# Side-chain swaps in a minibinder against a Cellvibrionaceae DUF2218 domain-containing protein

Target, the DUF2218 domain-containing protein: MQTWTSRAAVELPAPARTLRRLCKHFSHKVRAQWQETTGEVDFGIGVCEFHAEAGILHCLCRARSETDLQDIEETIERHLGPMSGLTGAPPTPRWQR

Starting binder: MKLSREERFEILMKKVQKVFKEWYKEFLKKGKKSRKEWWNFYGEIEKIAKDIVDDELEEEEEQ

The predicted pose of the binder on its target:
């Protein structure tokens, strides 16, 4: 079975808070777990793991197809702005595969 | 401190407007949307806004 993966490091002022908000929000529809600096969301079509460190939110996503991986990436991208509370342009992850 | 229902509603509506502004241009990039697609769009905005506001208010109560 082939697994497609991608990862991004996003500069944020409060990465642990953003992580919590993302995981908590998604937990209303899918399985999600989180601690203070780590989190995981299982979208069914794939999984994204989060890790927060000073000023940076790391995202590691995997899926069974490139199309599913792209869907997860776009979902995360759409949510980062609102969940981070930034006043400027929303952060755009630079996904590396 | 406990906020009135009206104060909570005002905070929520401001957040809804902010999320709408962030998502509106991308939502329309692929052309016209059906009535159902608009309904779903507003529903998603309300859900994320409510979750963010609830989290923000919980943080303030812990301070």
């Amino acid at each position: 079975m082939q697994t497609w993966t991608s990862r991004a490091a996003v500069e944020l002022p409060a990465p642990a808070r953003t992580l919590r908000r993302l995981c908590k929000h998604f937990s209303h529809k899918v399985r999600a777990q989180w601690q203070e600096t780590t989190g995981e969301v299982d979208f069914g079509i794939g999984v994204c793991e989060f890790h927060a460190e000073a000023g940076i939110l790391h995202c590691l996503c995997r899926a069974r197809s490139e199309t599913d991986l792209q869907d997860i990436e776009e979902t995360i991208e759409r949510h980062l702005g609102p969940m981070s509370g930034l006043t400027g342009a929303p952060p755009t992850p630079r996904w590396q595969r | 401190m406990k906020l009135s229902r009206e104060e909570r509603f005002e905070i929520l509506m401001k957040k809804v407007q902010k999320v709408f502004k962030e998502w509106y241009k991308e939502f329309l990039k692929k052309g016209k949307k059906s009535r159902k697609e608009w309904w779903n769009f507003y529903g998603e905005i309300e859900k994320i806004a409510k979750d963010i506001v609830d989290d923000e208010l919980e943080e303030e109560e812990e301070q």

All structures and binding effects below were computed, not measured.

## Step 1: Glu22Lys, Ile48Lys, Asp55Gly, Glu58Val

Modeling suggested that these four swaps greatly loosened binding relative to the starting design, which remained the reference. The variant could not be placed reliably.

On binder helix 2, Ile48 had rested against target His25, His79, Pro82 and Met83. Asp55 had formed salt bridges with target Arg20, Arg21 and Lys24, and Glu58 with Lys24. Burying a lysine while removing those acids probably hurt, though no swap was isolated. Glu22, on helix 1, had only grazed the target.

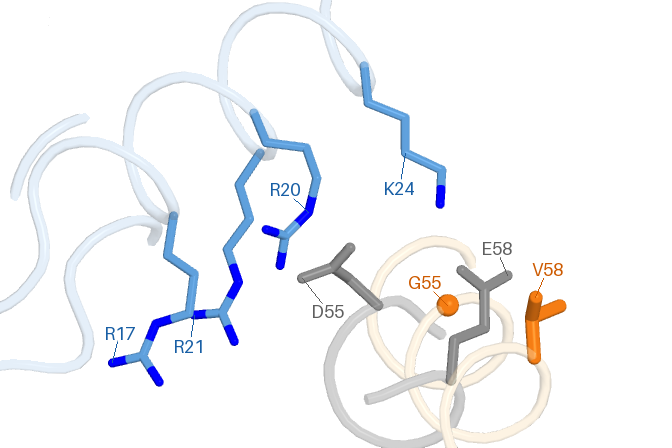
Asp55Gly and Glu58Val laid onto the earlier pose near target Arg17, Arg20, Arg21 and Lys24, with old side chains gray, new ones orange and target residues blue. Only one of the repeated predictions is pictured each time, with dashes for its possible hydrogen bonds; the description keeps to bonds found in a majority of the models.

## Step 2: Ile48Tyr

The Ile48Tyr variant lost a great deal of predicted affinity and had no dependable pose. The space isoleucine had filled among target His25, His79, Pro82 and Met83 probably could not take a long, rigid ring tipped with a hydroxyl.

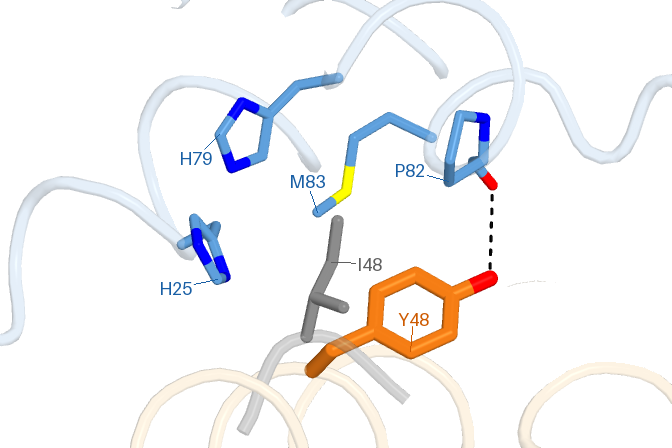
Ile48Tyr with target His25, His79, Pro82 and Met83.

## Step 3: Trp23His, Phe41Tyr, Lys47Gln

With these three swaps, the prediction was a tighter binder, which became the reference. On helix 1, Trp23 had lain against target Arg78 and Pro82 and hydrogen-bonded to the Arg78 backbone, whereas His23 only brushed Pro90. On helix 2, Tyr41 made no lasting contact, like its predecessor, and Gln47 settled against target His25, which lysine had merely skimmed.

The binder shifted, bringing Val16 onto target Pro82 and Val19 onto Leu86, while Glu59 lost its bridge to Arg21. The new nonpolar packing may have outweighed the losses, but no single swap could be credited.

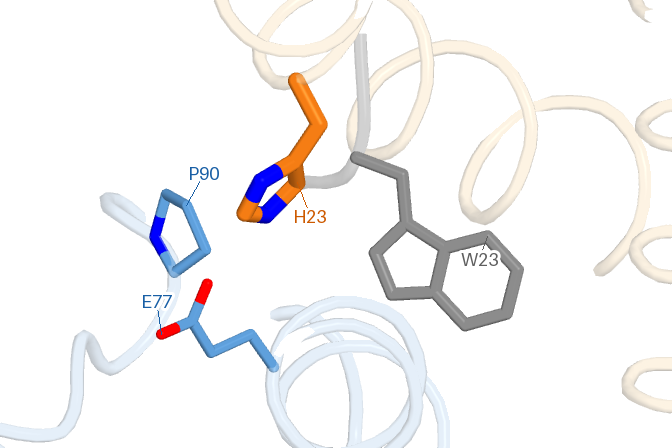
Trp23His near target Glu77 and Pro90, with the old binder laid onto the new pose.

## Step 4: Leu12Phe, Phe20Tyr, Glu56Tyr

As for these aromatic swaps, predicted binding suffered badly, and no trustworthy complex emerged. Binder Phe20 had leaned on target Arg78, while Leu12 and Glu56 had just reached Leu86 and Arg21, respectively. Every replacement was larger, so crowding was plausible, but the contacts identified no culprit.

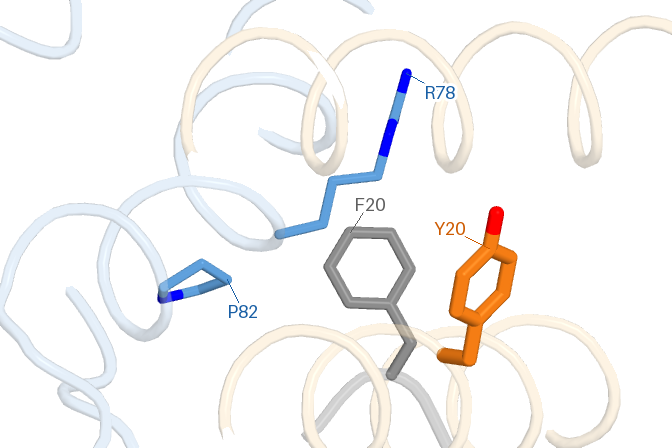
Phe20Tyr laid onto the earlier pose beside target Arg78 and Pro82.

## Step 5: Phe20Ile, Ile48Phe, Asp55Leu

The modeled complex suggested that this trio loosened binding. Binder Ile20 gave up target Arg78, and Phe48 reached Arg21, Leu22 and His25 but left Pro82. Leu55 lay against target Arg21 and Lys24 without aspartate's salt bridges.

New contacts appeared, including a hydrogen bond from Tyr41 to the target's Arg78 backbone. They may have been too little to offset a greasy side chain beside a basic patch.

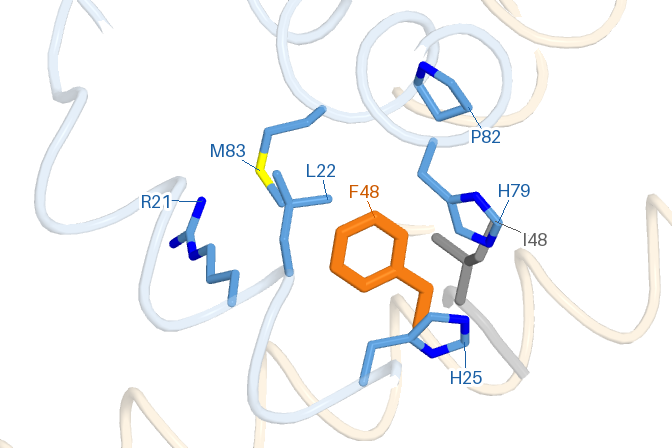
Ile48Phe among target Arg21, Leu22, His25, His79, Pro82 and Met83.

## Step 6: Lys30Glu, Gln47Tyr, Asp55Glu, Glu59Trp

This four-swap variant lost predicted affinity. Binder Glu55 bridged target Arg17 and Arg21, abandoning Arg20 and Lys24, and Trp59 traded a bridge to Arg20 for packing against Arg17. Tyr47 hardly met target His25, and position 30 stayed out of contact.

Binder Glu56 and Glu62 picked up salt bridges, so the placement of the acids may have mattered more than simply having charge pairs.

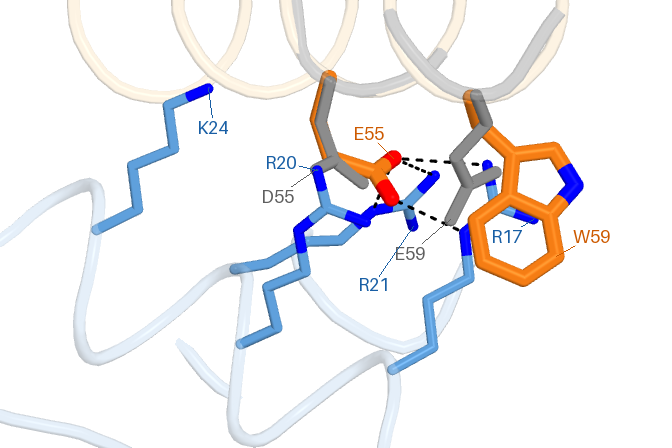
Asp55Glu and Glu59Trp with target Arg17, Arg20, Arg21 and Lys24.

## Step 7: Asp51Leu

For Asp51Leu, the computed verdict was a likely looser binder than the reference. On helix 2, aspartate had hydrogen-bonded to target His25 and His28. Leucine fitted against Arg21, Lys24 and His25 but could not make those bonds. Binder Gln47 also lost target His25, and Asp55 its bridge to Lys24. The histidines seemed to prefer a polar partner.

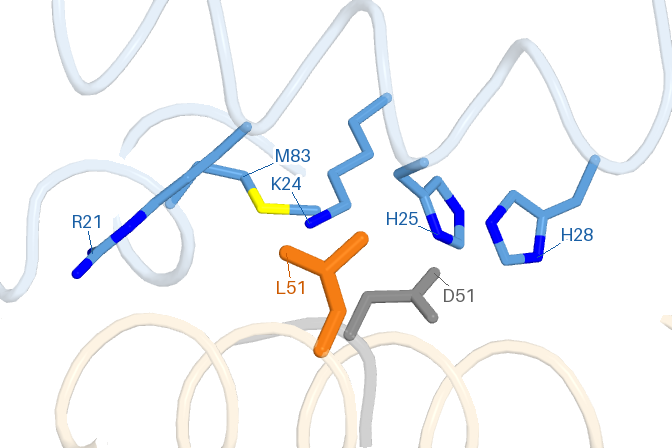
Asp51Leu with target Arg21, Lys24, His25, His28 and Met83.

## Step 8: Ile52Met

With Ile52Met, modeled binding suffered. Isoleucine, on helix 2, had covered target Pro82 and Met83. Methionine kept only Pro82, and neighboring Asp51 lost its packing against target His25. Both residues are hydrophobic, so isoleucine's compact, branched shape was the likely advantage.

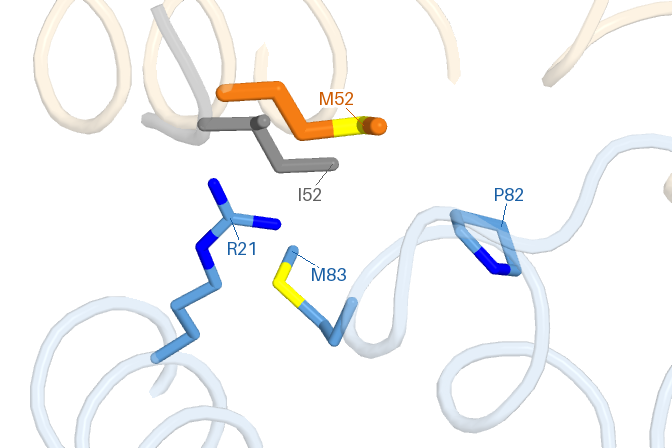
Ile52Met beside target Arg21, Pro82 and Met83.

## Step 9: Ile48Leu, Glu58Val, Glu59Asp

The model suggested that these swaps weakened binding. Binder Leu48 kept isoleucine's partners and added target His25, and Asp59 still bridged Arg20. However, Val58 lost the salt bridge to target Lys24, as did Asp55. Stranding that lysine was a plausible cost, although leucine's different shape could also have contributed.

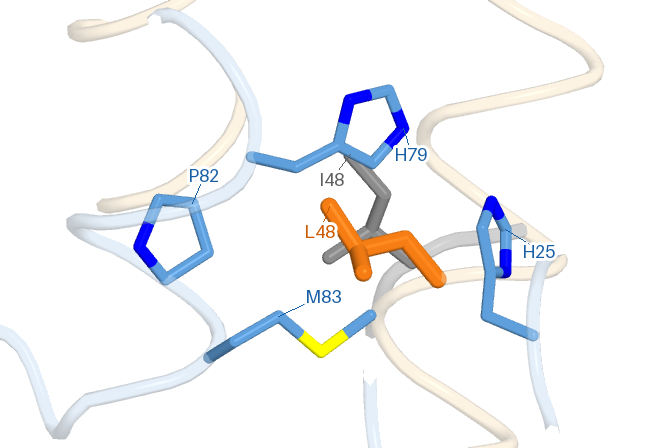
Ile48Leu with target His25, His79, Pro82 and Met83.

## Step 10: Asp51Phe, Glu56Gln, Glu58Met

The variant carrying these swaps dropped sharply in predicted affinity, and its pose was uncertain. It lacked the acids that had hydrogen-bonded to target His25 and His28 (Asp51), bridged Lys24 (Glu58) and grazed Arg21 (Glu56). Helix 2 probably became a poor match for this polar, positive surface.

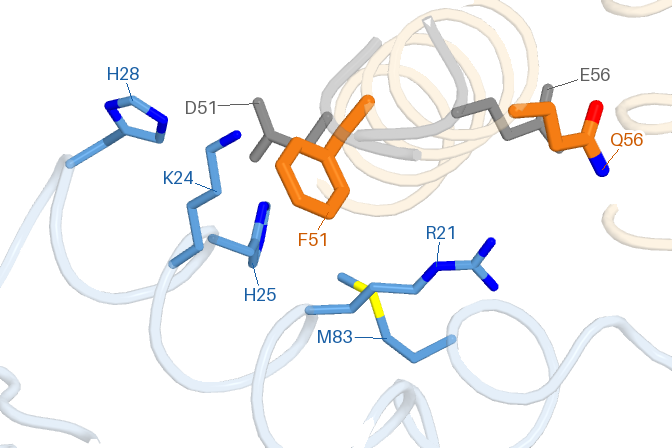
Asp51Phe and Glu56Gln with target Arg21, Lys24, His25, His28 and Met83.

## Step 11: Ile48Phe, Ile52Met, Glu56Gln

This combination was predicted to bind more loosely than the reference. Binder Phe48 exchanged target His79 for Arg21, Met52 left Pro82 and Met83, and Gln56 made no stable contact.

The binder moved, breaking Asp51's hydrogen bond to target His25 and putting Lys33 near the like-charged target Arg78. Reshaping both isoleucines probably disturbed how the helix sat.

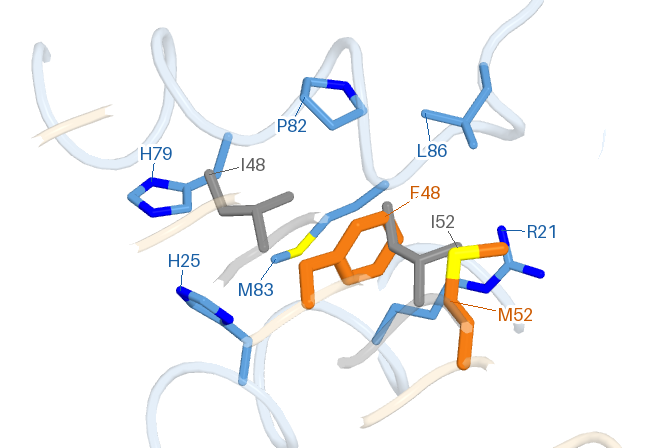
Ile48Phe and Ile52Met with target Arg21, His25, His79, Pro82, Met83 and Leu86.

## Step 12: Ile52Lys

In the case of Ile52Lys, computed binding suffered severely, leaving no credible pose. Target Pro82 and Met83, isoleucine's partners, offered nothing to compensate a buried charge, and nearby Arg21 may have repelled it. That would explain why lysine fared worse than methionine.

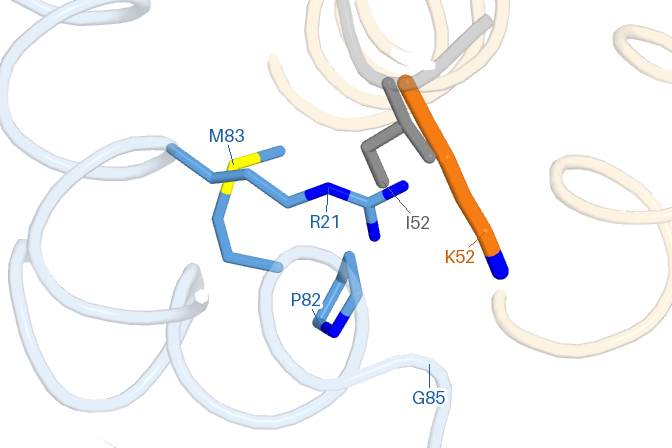
Ile52Lys near target Arg21, Pro82, Met83 and Gly85.

## Step 13: Lys30Arg, Glu44Ile, Gln47Asn, Glu58Pro

Modeling indicated that this set loosened binding greatly, and it settled on no convincing complex. Binder Glu44 had bridged target Arg78, Glu58 had bridged Lys24, and Gln47 had rested on His25, while Lys30 had no steady partner. Losing both bridges probably hurt, and proline may also have distorted helix 2.

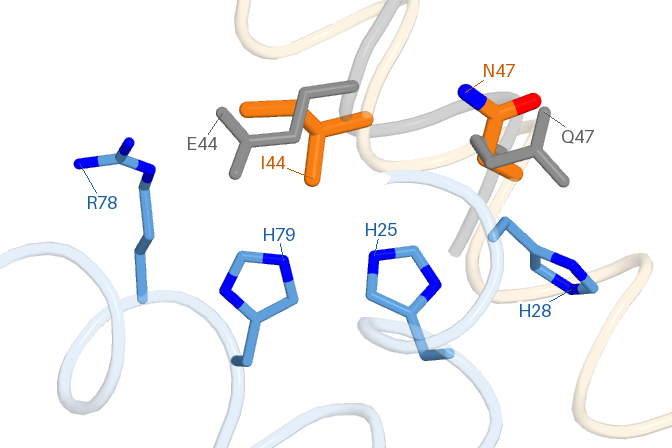
Glu44Ile and Gln47Asn with target His25, His28, Arg78 and His79.

## Step 14: Val19Ser

The Val19Ser variant made a large gain in predicted affinity and became the reference. On helix 1, valine had sat against target Leu86, whereas serine nestled against Pro82. Farther along, binder His23 now met target Glu77 and Arg78, and Tyr24 hydrogen-bonded to Glu74.

Serine showed no hydrogen bond to the target here, so the benefit may have come from its small size letting the helix lie closer.

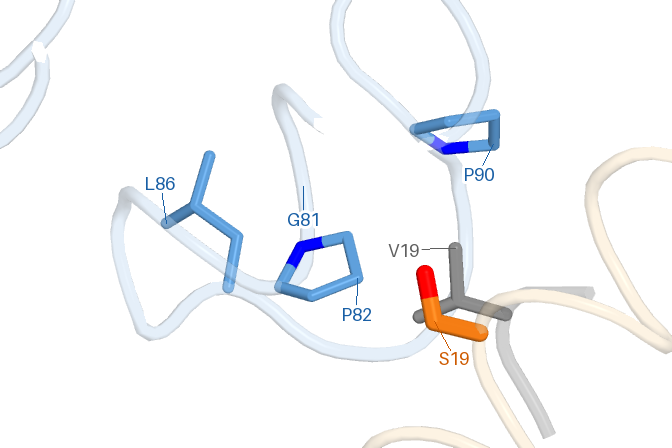
Val19Ser with target Gly81, Pro82, Leu86 and Pro90.

## Step 15: Lys15Ala, Phe20His, Ile48Val

For these three swaps, the prediction was a looser binder than the new reference. Binder Ala15 lost lysine's contact with target Thr87, and Val48 kept His25 and Met83 but fell short of His79. His20 still touched target Arg78, but Tyr24 and Phe27 both let go of Glu74. The smaller side chains probably thinned the packing along both helices.

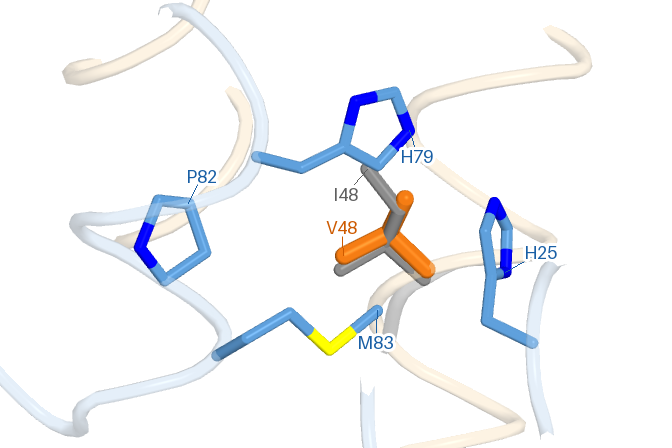
Ile48Val with target His25, His79, Pro82 and Met83.

## Step 16: Glu22Lys, His23Trp, Glu37Tyr, Trp38Phe

With these four swaps, predicted binding improved, and all were carried into the reference. Binder Glu22 had only skimmed target Gly88, but Lys22 lay along Thr87 and Gly88 and hydrogen-bonded to the Thr87 backbone. Ser19 gained a backbone hydrogen bond to Leu86 in the same target loop.

The restored Trp23 kept histidine's packing against target Glu77 and Arg78, though positions 23 and 24 lost their hydrogen bonds to Glu74, and Ile52 left Pro82. Binder Tyr37, in the loop, and Phe38, on helix 2, made no lasting contact. A better hold on the target loop was the likeliest explanation, but no swap was tested alone.

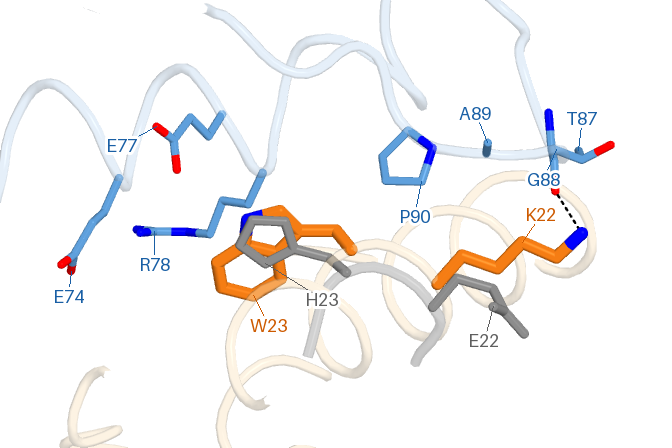
His23Trp and Glu22Lys with target Glu74, Glu77, Arg78, Thr87, Gly88 and Pro90.

## Step 17: Lys32Trp, Asp51Thr, Asp55Glu

The modeled complex suggested that these swaps loosened binding greatly. Binder Thr51 touched target His25 and Met83 without hydrogen-bonding to the histidines, and Glu55 missed the bridge to Arg21. In the binder's loop, Trp32 lost lysine's faint contact with target Glu74.

The pose shifted, pulling Lys15 off target Thr87 and Ser19 off Pro82 and Leu86, and bringing Glu26 near the like-charged Glu74. Disturbing helix 2's polar anchors may have unseated helix 1 too.

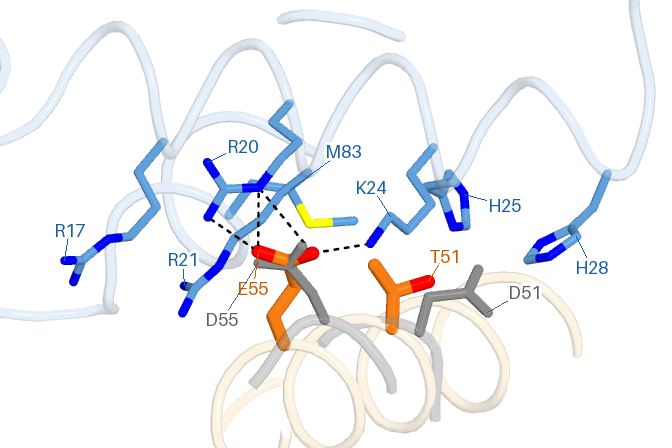
Asp55Glu and Asp51Thr with target Arg20, Arg21, Lys24, His25, His28 and Met83.

## The final design and what this target wants

The best design came from step 16 and had a confidently modeled interface and far stronger predicted binding than the start. Its net swaps were Val19Ser, Glu22Lys, Glu37Tyr, Trp38Phe, Phe41Tyr and Lys47Gln.

Final binder: MKLSREERFEILMKKVQKSFKKWYKEFLKKGKKSRKYFWNYYGEIEQIAKDIVDDELEEEEEQ

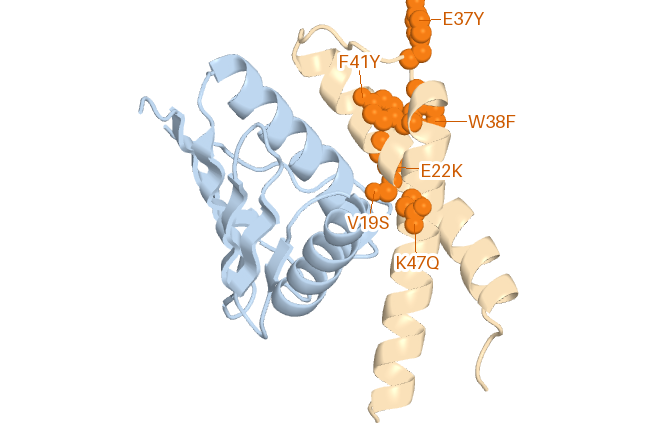
The final complex, with the target pale blue, the binder pale orange and side chains that differ from the start as orange spheres.

On binder helix 2, the predictions favored isoleucines at 48 and 52, against the surface around target Met83. Around them they favored acids: Asp51 for target His25 and His28, Glu44 for Arg78, and Asp55, Glu58 and Glu59 for the basic patch of Arg20, Arg21 and Lys24. Of those acids, only Asp51 was tested alone.

On helix 1, they favored a small serine at 19 beside target Pro82. Less certainly, they favored lysines at 15 and 22 along the target's Thr87 loop, and aromatic rings at 20 and 23 against Arg78.

The changes to avoid, by these predictions, were charged or reshaped side chains at 48 and 52, a hydrophobic residue at 51, and removing or resizing the acids that faced the basic patch.